Shaping a nanobody against an MTH865 family protein

A helical phenylalanine, set between a proline and an aspartate, is the most distinctive residue of the site considered here. It belongs to the target, an MTH865 family protein from Haloarchaeobius, and the binder is a nanobody. All structures and outcomes below are computed predictions, with no experiment behind them.

Target sequence: MDDDAVERELRAQLTAALESAEYPVADPFDLVPAIPGGPQTRFEVGEERYSAMELAVRLADYQSFPYESVDEVVDDVIAAMREEGLL

Starting nanobody: QVQLQESGGGLVQAGGSLRLSCAASGRTFSNLQFGWFRQAPGKEREFVAAVGPNGRRTYNADSVKGRFTISRDNAKNTVSLQMNSLKPEDTAVYYCAAILVRSSDSPNKGYWGQGTQVTVSS

Computed backbone of the complex, before any changes:
């Protein structure tokens, strides 16, 4: 699976998980609990899996609340994962 | 910068209790959100519990709900994980983690502790 395919699949997972949140979202405790399955929900990145709360901690330096839409959150998560070498 | 140090790990018999503590040093403790994670040998790290800055919002993983309680003491700059009714499957290295929530346009900051071993014997 090439890197573009991994990113596309991750983006779809993140969007599906985070679209149910009530926007605008002001902090992680308004975003992560809105995910079906809660903070323990796992996201597939190639052959790796990360929990939502683990990603929230690892990527905190790259996120800027508040977020006005799911697309803003997902774009920042994808960019952050690239910067951390997770994509 | 924030540094996190876990303590309170050890060996305990099944059905027993153990209390983990996480001491946070550095900046203002009140702007931190905390979580506990654990990792058993050969398994992926998993979320255990989280607590918001004022201590009122908490979340537990389904596997520990009703048995583990996360709490924070802002006067002592500590976060605790009270673990009751322990089972052998709770055996893992437990990690304290934190998010510094910043105001305005500033990015948040994430921090991890070094981990403390919890071993539950049958």
């Amino acid at each position: 699976m090439d890197d573009d395919a991994v990113e596309r699949e991750l983006r779809a997972q993140l969007t599906a998980a985070l679209e149910s949140a009530e926007y605008p979202v002001a902090d992680p405790f308004d975003l992560v609990p809105a995910i079906p399955g809660g903070p323990q929900t796992r996201f597939e990145v190639g052959e790796e899996r990360y929990s939502a709360m683990e990603l929230a901690v690892r990527l905190a330096d790259y996120q800027s609340f508040p977020y006005e839409s799911v697309d803003e959150v997902v774009d920042d998560v994808i960019a952050a994962m690239r910067e951390e070498g997770l994509l | 910068q924030v540094q996190l140090q876990e303590s309170g790990g050890g060996l305990v018999q099944a059905g027993g209790s153990l209390r983990l503590s996480c001491a946070a040093s550095g900046r203002t403790f009140s702007n931190l959100q905390f979580g506990w994670f654990r990792q058993a040998p050969g398994k992926e790290r998993e979320f255990v519990a989280a607590v918001g800055p004022n201590g009122r919002r908490t979340y537990n993983a389904d596997s520990v709900k009703g048995r583990f309680t996360i709490s924070r003491d802002n006067a002592k700059n500590t976060v605790s994980l009270q673990m009751n009714s322990l089972k052998p499957e709770d055996t893992a290295v437990y990690y304290c983690a934190a998010i510094l929530v910043r105001s305005s346009d500033s990015p948040n900051k994430g921090y991890w502790g070094q981990g403390t071993q919890v071993t539950v014997s049958s």

Numbering runs sequentially along each chain and follows no antibody scheme. Each mutant is made from, and compared with, the best design so far, called the template.

What happens with Y to W at position 59 in CDR2, together with I to V at position 99 in CDR3? The starting nanobody cannot be placed reliably on the target, so the old contacts are unknown. The mutant underperforms in silico. Its placement is also uncertain, leaving no contacts to explain the result.

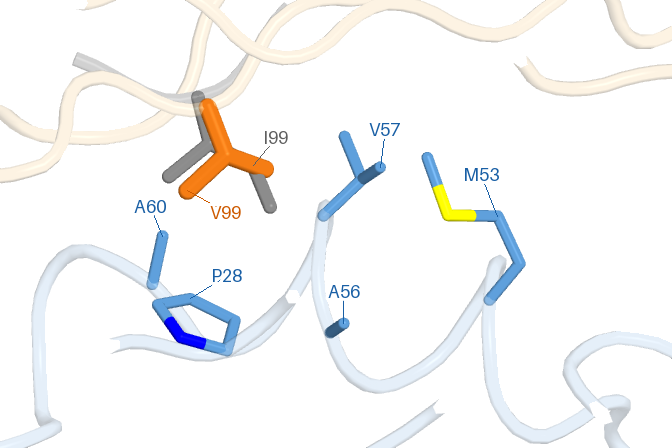
I to V at position 99 near target P28, M53, A56, V57 and A60, with the old side chain gray, the new one orange and target residues blue. Dashes in these pictures mark polar contacts in a single prediction; only those that persist from model to model count as bonds in the text.

How does D to G at position 105 fare, at a CDR3 residue whose contacts are likewise unknown? This mutant is a far better predicted binder and becomes the template. G105 lies lightly against target S64 and F65. Removing a negative charge and freeing the backbone may help the loop settle there.

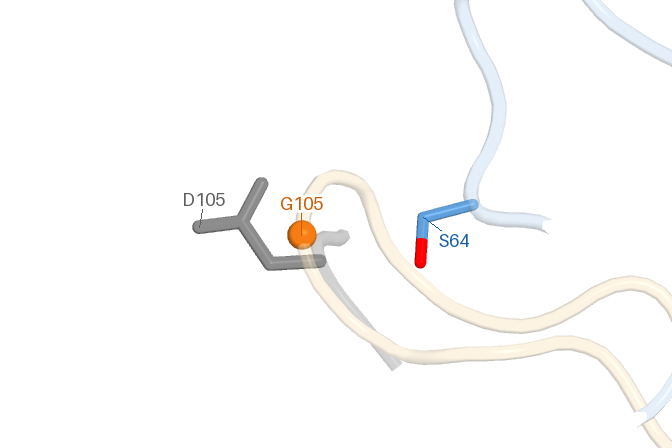
D to G at position 105, beside target S64.

What about P to R at position 53 in CDR2, where the proline has no consistent partner on the target? Predicted affinity is much higher, and R53 is carried forward. The arginine forms a salt bridge with target D27, although binder K109 stops packing against target D61. The likely gain is a long, positive side chain reaching a carboxylate that proline cannot.

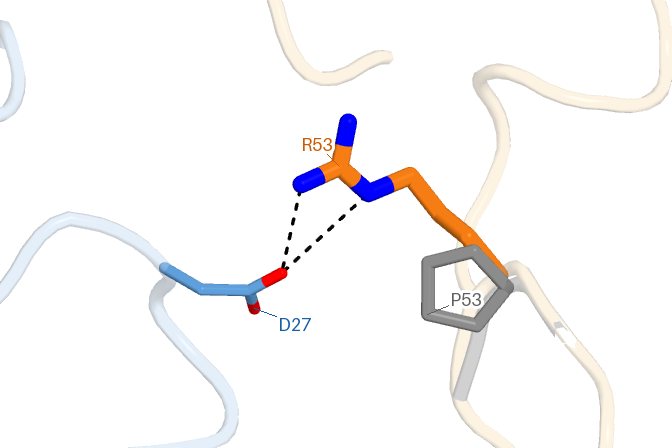
P to R at position 53, with target D27.

What follows from G to F at position 105 plus G to N at position 110? In the template, these CDR3 glycines use their backbones for hydrogen bonds, G105 to the backbone of target F65 and G110 to target D61. The mutant is predicted to bind far worse and has no dependable binding geometry. Added side chains may crowd or distort the loop, but the pair does not show which is responsible.

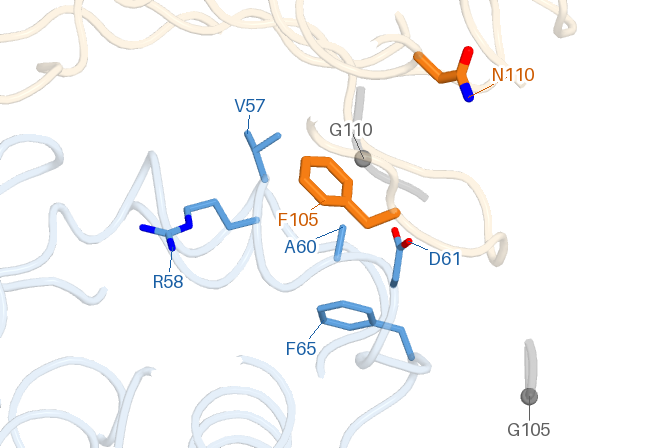
G to F at position 105 and G to N at position 110, laid onto the template's pose with target V57, R58, A60, D61 and F65.

What does N to Y at position 108 do? This CDR3 asparagine rests on target A60 and makes backbone-to-backbone hydrogen bonds with A60 and Q63. The substitution is expected to reduce affinity sharply. Tyrosine keeps those contacts, bonds to the backbone of target A26 and packs against P28 and F65. Elsewhere, binder E44, R45 and Y59 lose contacts with target R42, E54 and F29, respectively, suggesting that making room for the ring shifts the nanobody.

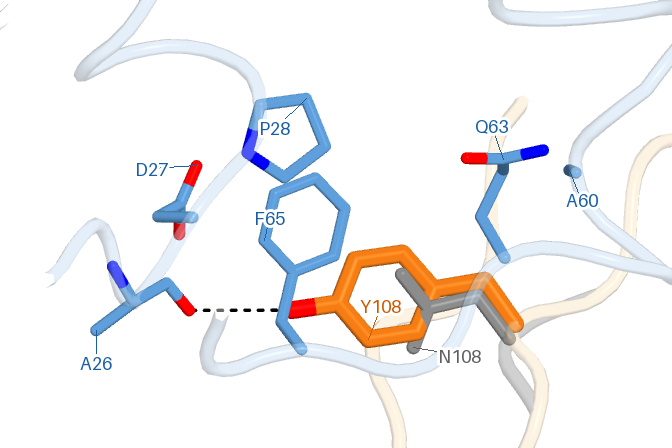
N to Y at position 108, among target A26, P28, A60, Q63 and F65.

How do N to R at position 31 in CDR1 and S to G at position 104 in CDR3 work together? N31 has no lasting target contact, and S104 only grazes target F65 and P66. Predicted affinity is about the same, so the template stays. Neither new residue engages the target steadily, and binder G105 trades its hydrogen bond to target F65 for one to S64. Both positions seem peripheral.

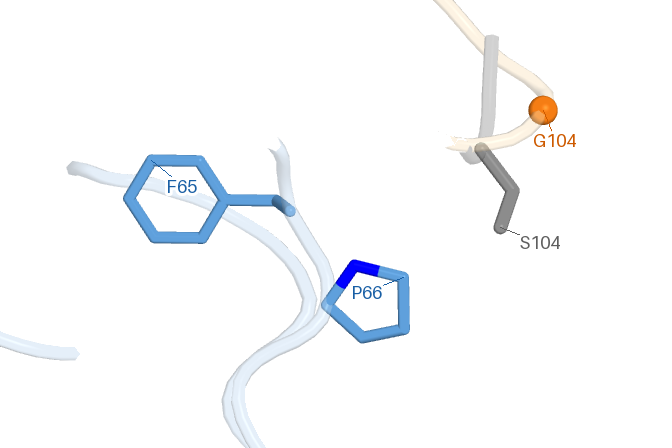
S to G at position 104, near target F65 and P66.

What is the effect of A to Y at position 50 with S to T at position 106? A50 in CDR2 sits against target F29, while S106 in CDR3 skims target Q63 and S64. The mutant is a much poorer predicted binder. Y50 meets target F29 and M53, and T106 stays in light contact. Binder F47, V101 and P107 gain packing, but E44 and R45 lose contacts with target R42, and R57 loses its hydrogen bond to target F29. Tyrosine's bulk is a plausible cause, though it is not tested alone.

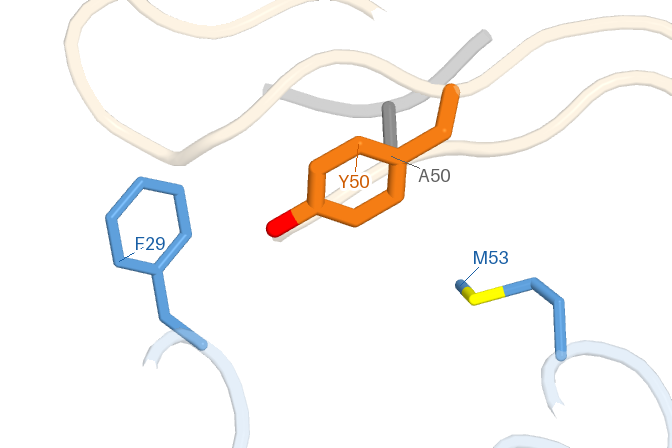
A to Y at position 50, with target F29 and M53.

And G to T at position 110 alone, where the glycine backbone bonds to target D61? The mutant underperforms by a wide margin in silico and cannot be positioned with confidence. Since the mutant carrying asparagine here behaves similarly, this position probably needs glycine's small size or backbone freedom.

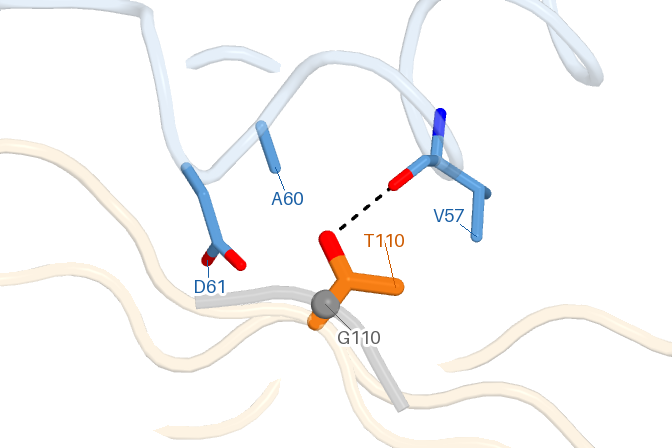
G to T at position 110, near target V57, A60 and D61.

What comes of R to H at position 57 in CDR2? The arginine lies against target F29, hydrogen-bonds to its backbone and forms a salt bridge with target D30. Predicted affinity is lower. Histidine retains only the packing, presumably because it is too short, and too seldom charged, to replace the polar interactions.

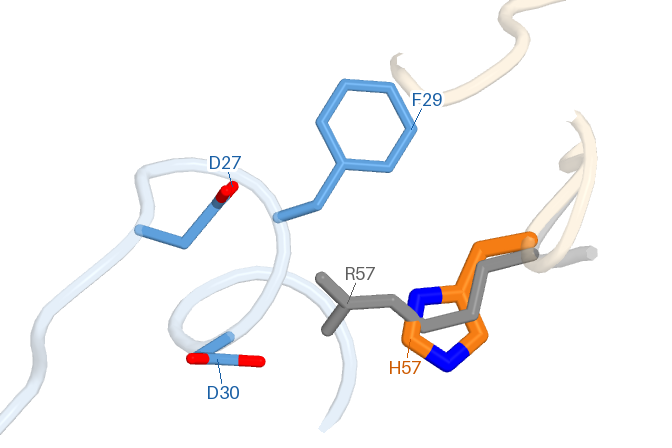
R to H at position 57, with target D27, F29 and D30.

How does CDR3 respond to G to D at position 105 plus P to G at position 107? G105 bonds to the backbone of target F65, and P107 brushes target A60, D61, Q63 and S64. The pair is expected to reduce affinity greatly. D105 loses the bond, and G107 makes only glancing contact. Despite some gains elsewhere, binder R45 loses packing on target E54, and Y59 loses contacts with target F29 and V32. A loop that is both more negative and less braced may sit differently.

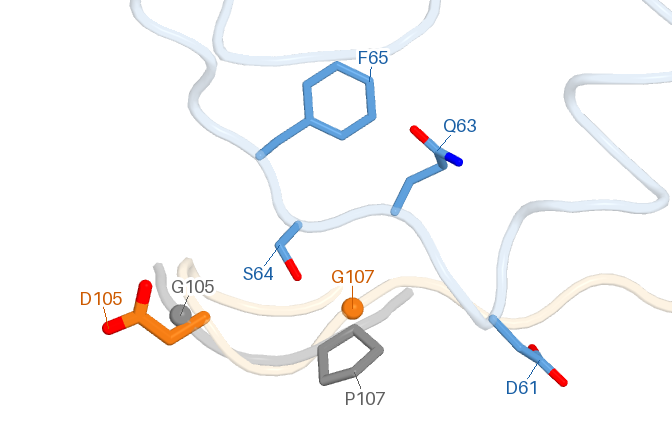
G to D at position 105 and P to G at position 107, beside target D61, Q63, S64 and F65.

What about S to Y at position 106, where serine only skims target Q63 and S64? Predicted binding is essentially unchanged, and the substitution is not kept. Tyrosine makes the same faint contacts, while binder R45 loses its packing on target E54. There appears to be room for a ring here but little for it to grip.

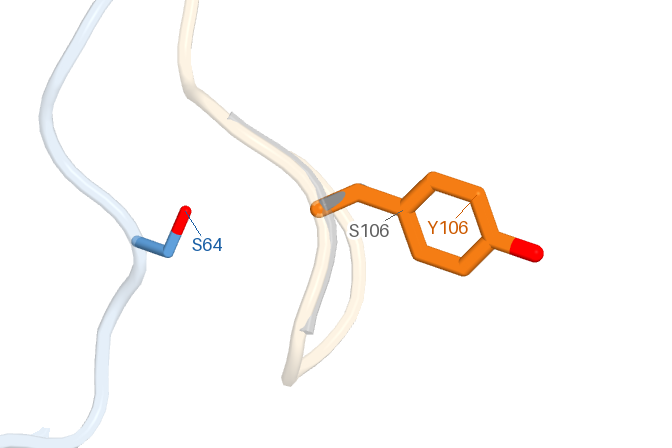
S to Y at position 106, near target S64.

What does G to D at position 105 do by itself, replacing the glycine bonded to the backbone of target F65? The mutant is predicted to bind worse. Aspartate merely grazes F65, binder E44 and R45 lose contacts with target R42, and Y59 loses its bond to target F29. This isolates a cost of aspartate, which seems to disturb the backbone pairing, and suggests that losing P107 adds to the larger drop of the earlier pair.

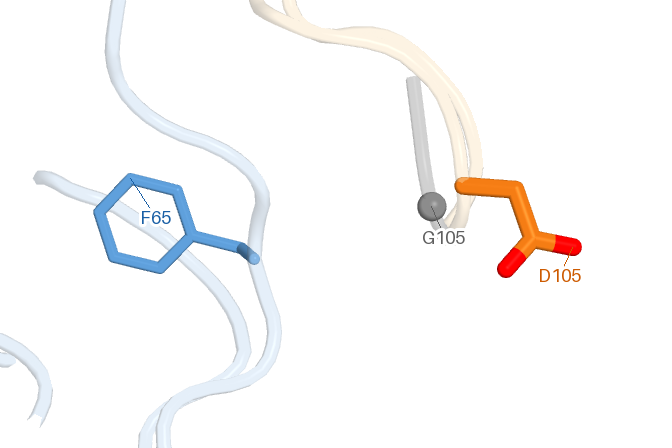
G to D at position 105, with target F65.

How does R to Y at position 57 combine with G to F at position 105? R57 engages target F29 and D30, and G105 pairs with the backbone of target F65. Predicted affinity is far lower. Y57 keeps only the packing on F29, whereas F105 preserves the backbone bond and adds contact with target P66. Binder F47 and K109 gain contacts as R45 and Y59 lose some. Losing arginine's polar interactions probably contributes, as with histidine, but F105 may carry its own cost.

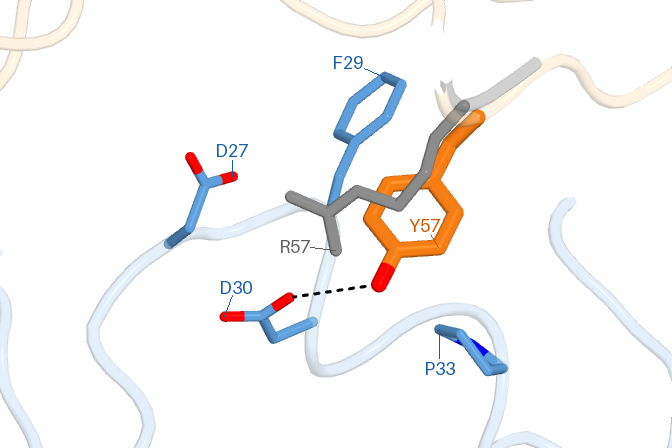
R to Y at position 57, among target D27, F29, D30 and P33.

What happens with P to Q at position 107, where proline brushes target A60, D61, Q63 and S64? The mutant roughly matches the template in silico, and proline stays. Glutamine hydrogen-bonds to the backbone of target D61 and packs against D61 and Y62. These additions may simply offset the loss of proline's rigidity.

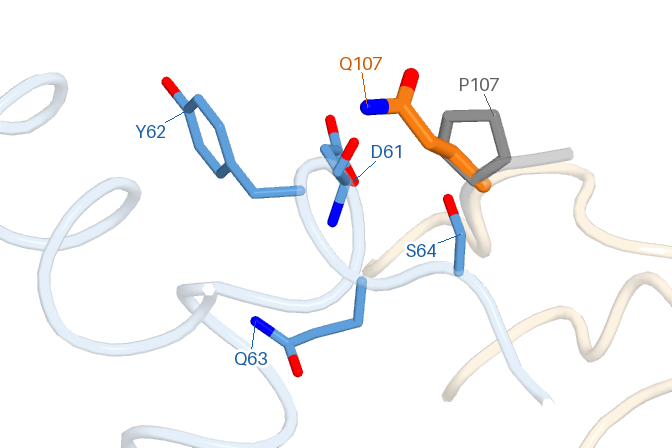
P to Q at position 107, with target D61, Y62, Q63 and S64.

What results from Q to I at position 33 together with S to P at position 104? Q33 in CDR1 hydrogen-bonds to target D27 and leans on F29, while S104 grazes target F65 and P66. The mutant outperforms the template in silico, and both substitutions are carried forward. I33 packs against target P28 and F29, and P104 remains in light contact. Binder E44, F47 and W112 gain packing on target R49, Q40 and R58, respectively, while R45 and Y59 give up polar contacts. Isoleucine may suit the nonpolar rings and proline may steady CDR3, but their shares cannot be separated.

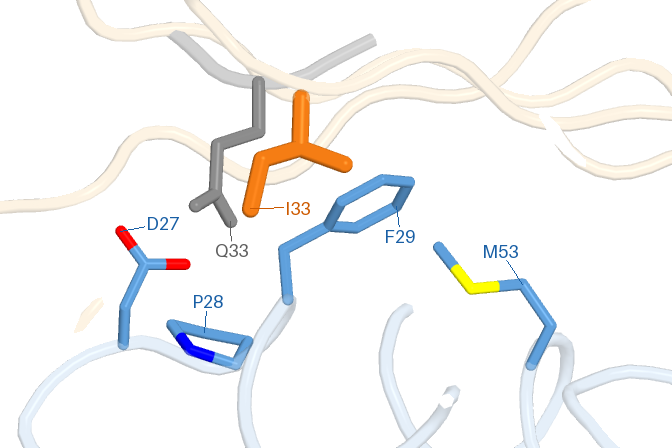
Q to I at position 33, with target D27, P28, F29 and M53.

How does Y to H at position 111 fare, at a CDR3 tyrosine that just reaches target V57? Predicted affinity hardly moves, and the template is retained. Histidine makes the same marginal contact, and binder E44 loses packing on target R49. This side chain probably contributes little.

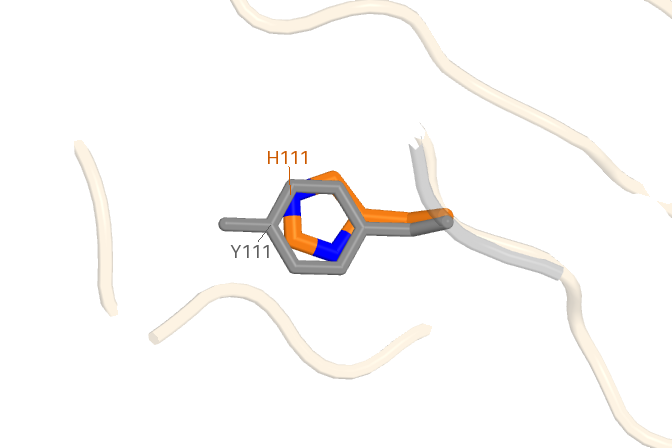
Close-up of Y to H at position 111.

The best design overall carries I33, R53, P104 and G105. It is predicted to bind far better than the starting nanobody, and its interface is modelled with confidence.

Final nanobody: QVQLQESGGGLVQAGGSLRLSCAASGRTFSNLIFGWFRQAPGKEREFVAAVGRNGRRTYNADSVKGRFTISRDNAKNTVSLQMNSLKPEDTAVYYCAAILVRSPGSPNKGYWGQGTQVTVSS

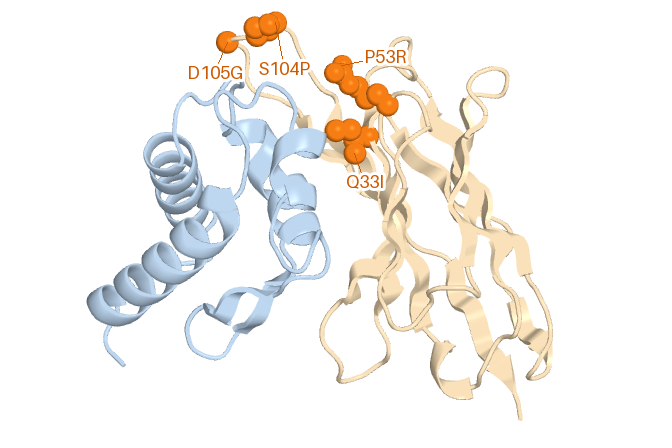
The whole final complex, with the target pale blue, the binder pale orange and side chains that differ from the start as orange spheres.

Around target P28 and F29, the predictions favor nonpolar packing bordered by positive charge. Binder I33, A50, Y59 and V101 supply the packing, while R53 and R57 pair with target D27 and D30. Binder F37, F47, A97, I99 and W112 cover the target helix from M53 to A60, and binder E44 pairs with target R42 and R49, though none of these is tested singly.

Along target A60 to F65, the predictions favor backbone hydrogen bonds from a compact CDR3, with glycine at binder positions 105 and 110 and asparagine at 108. Positions 31, 104, 106 and 111 appear tolerant. The models argue against aspartate at 105, a side chain at 110, replacing R57, and tyrosine at 108 or probably at 50, where new local contacts come with losses across the rest of the interface.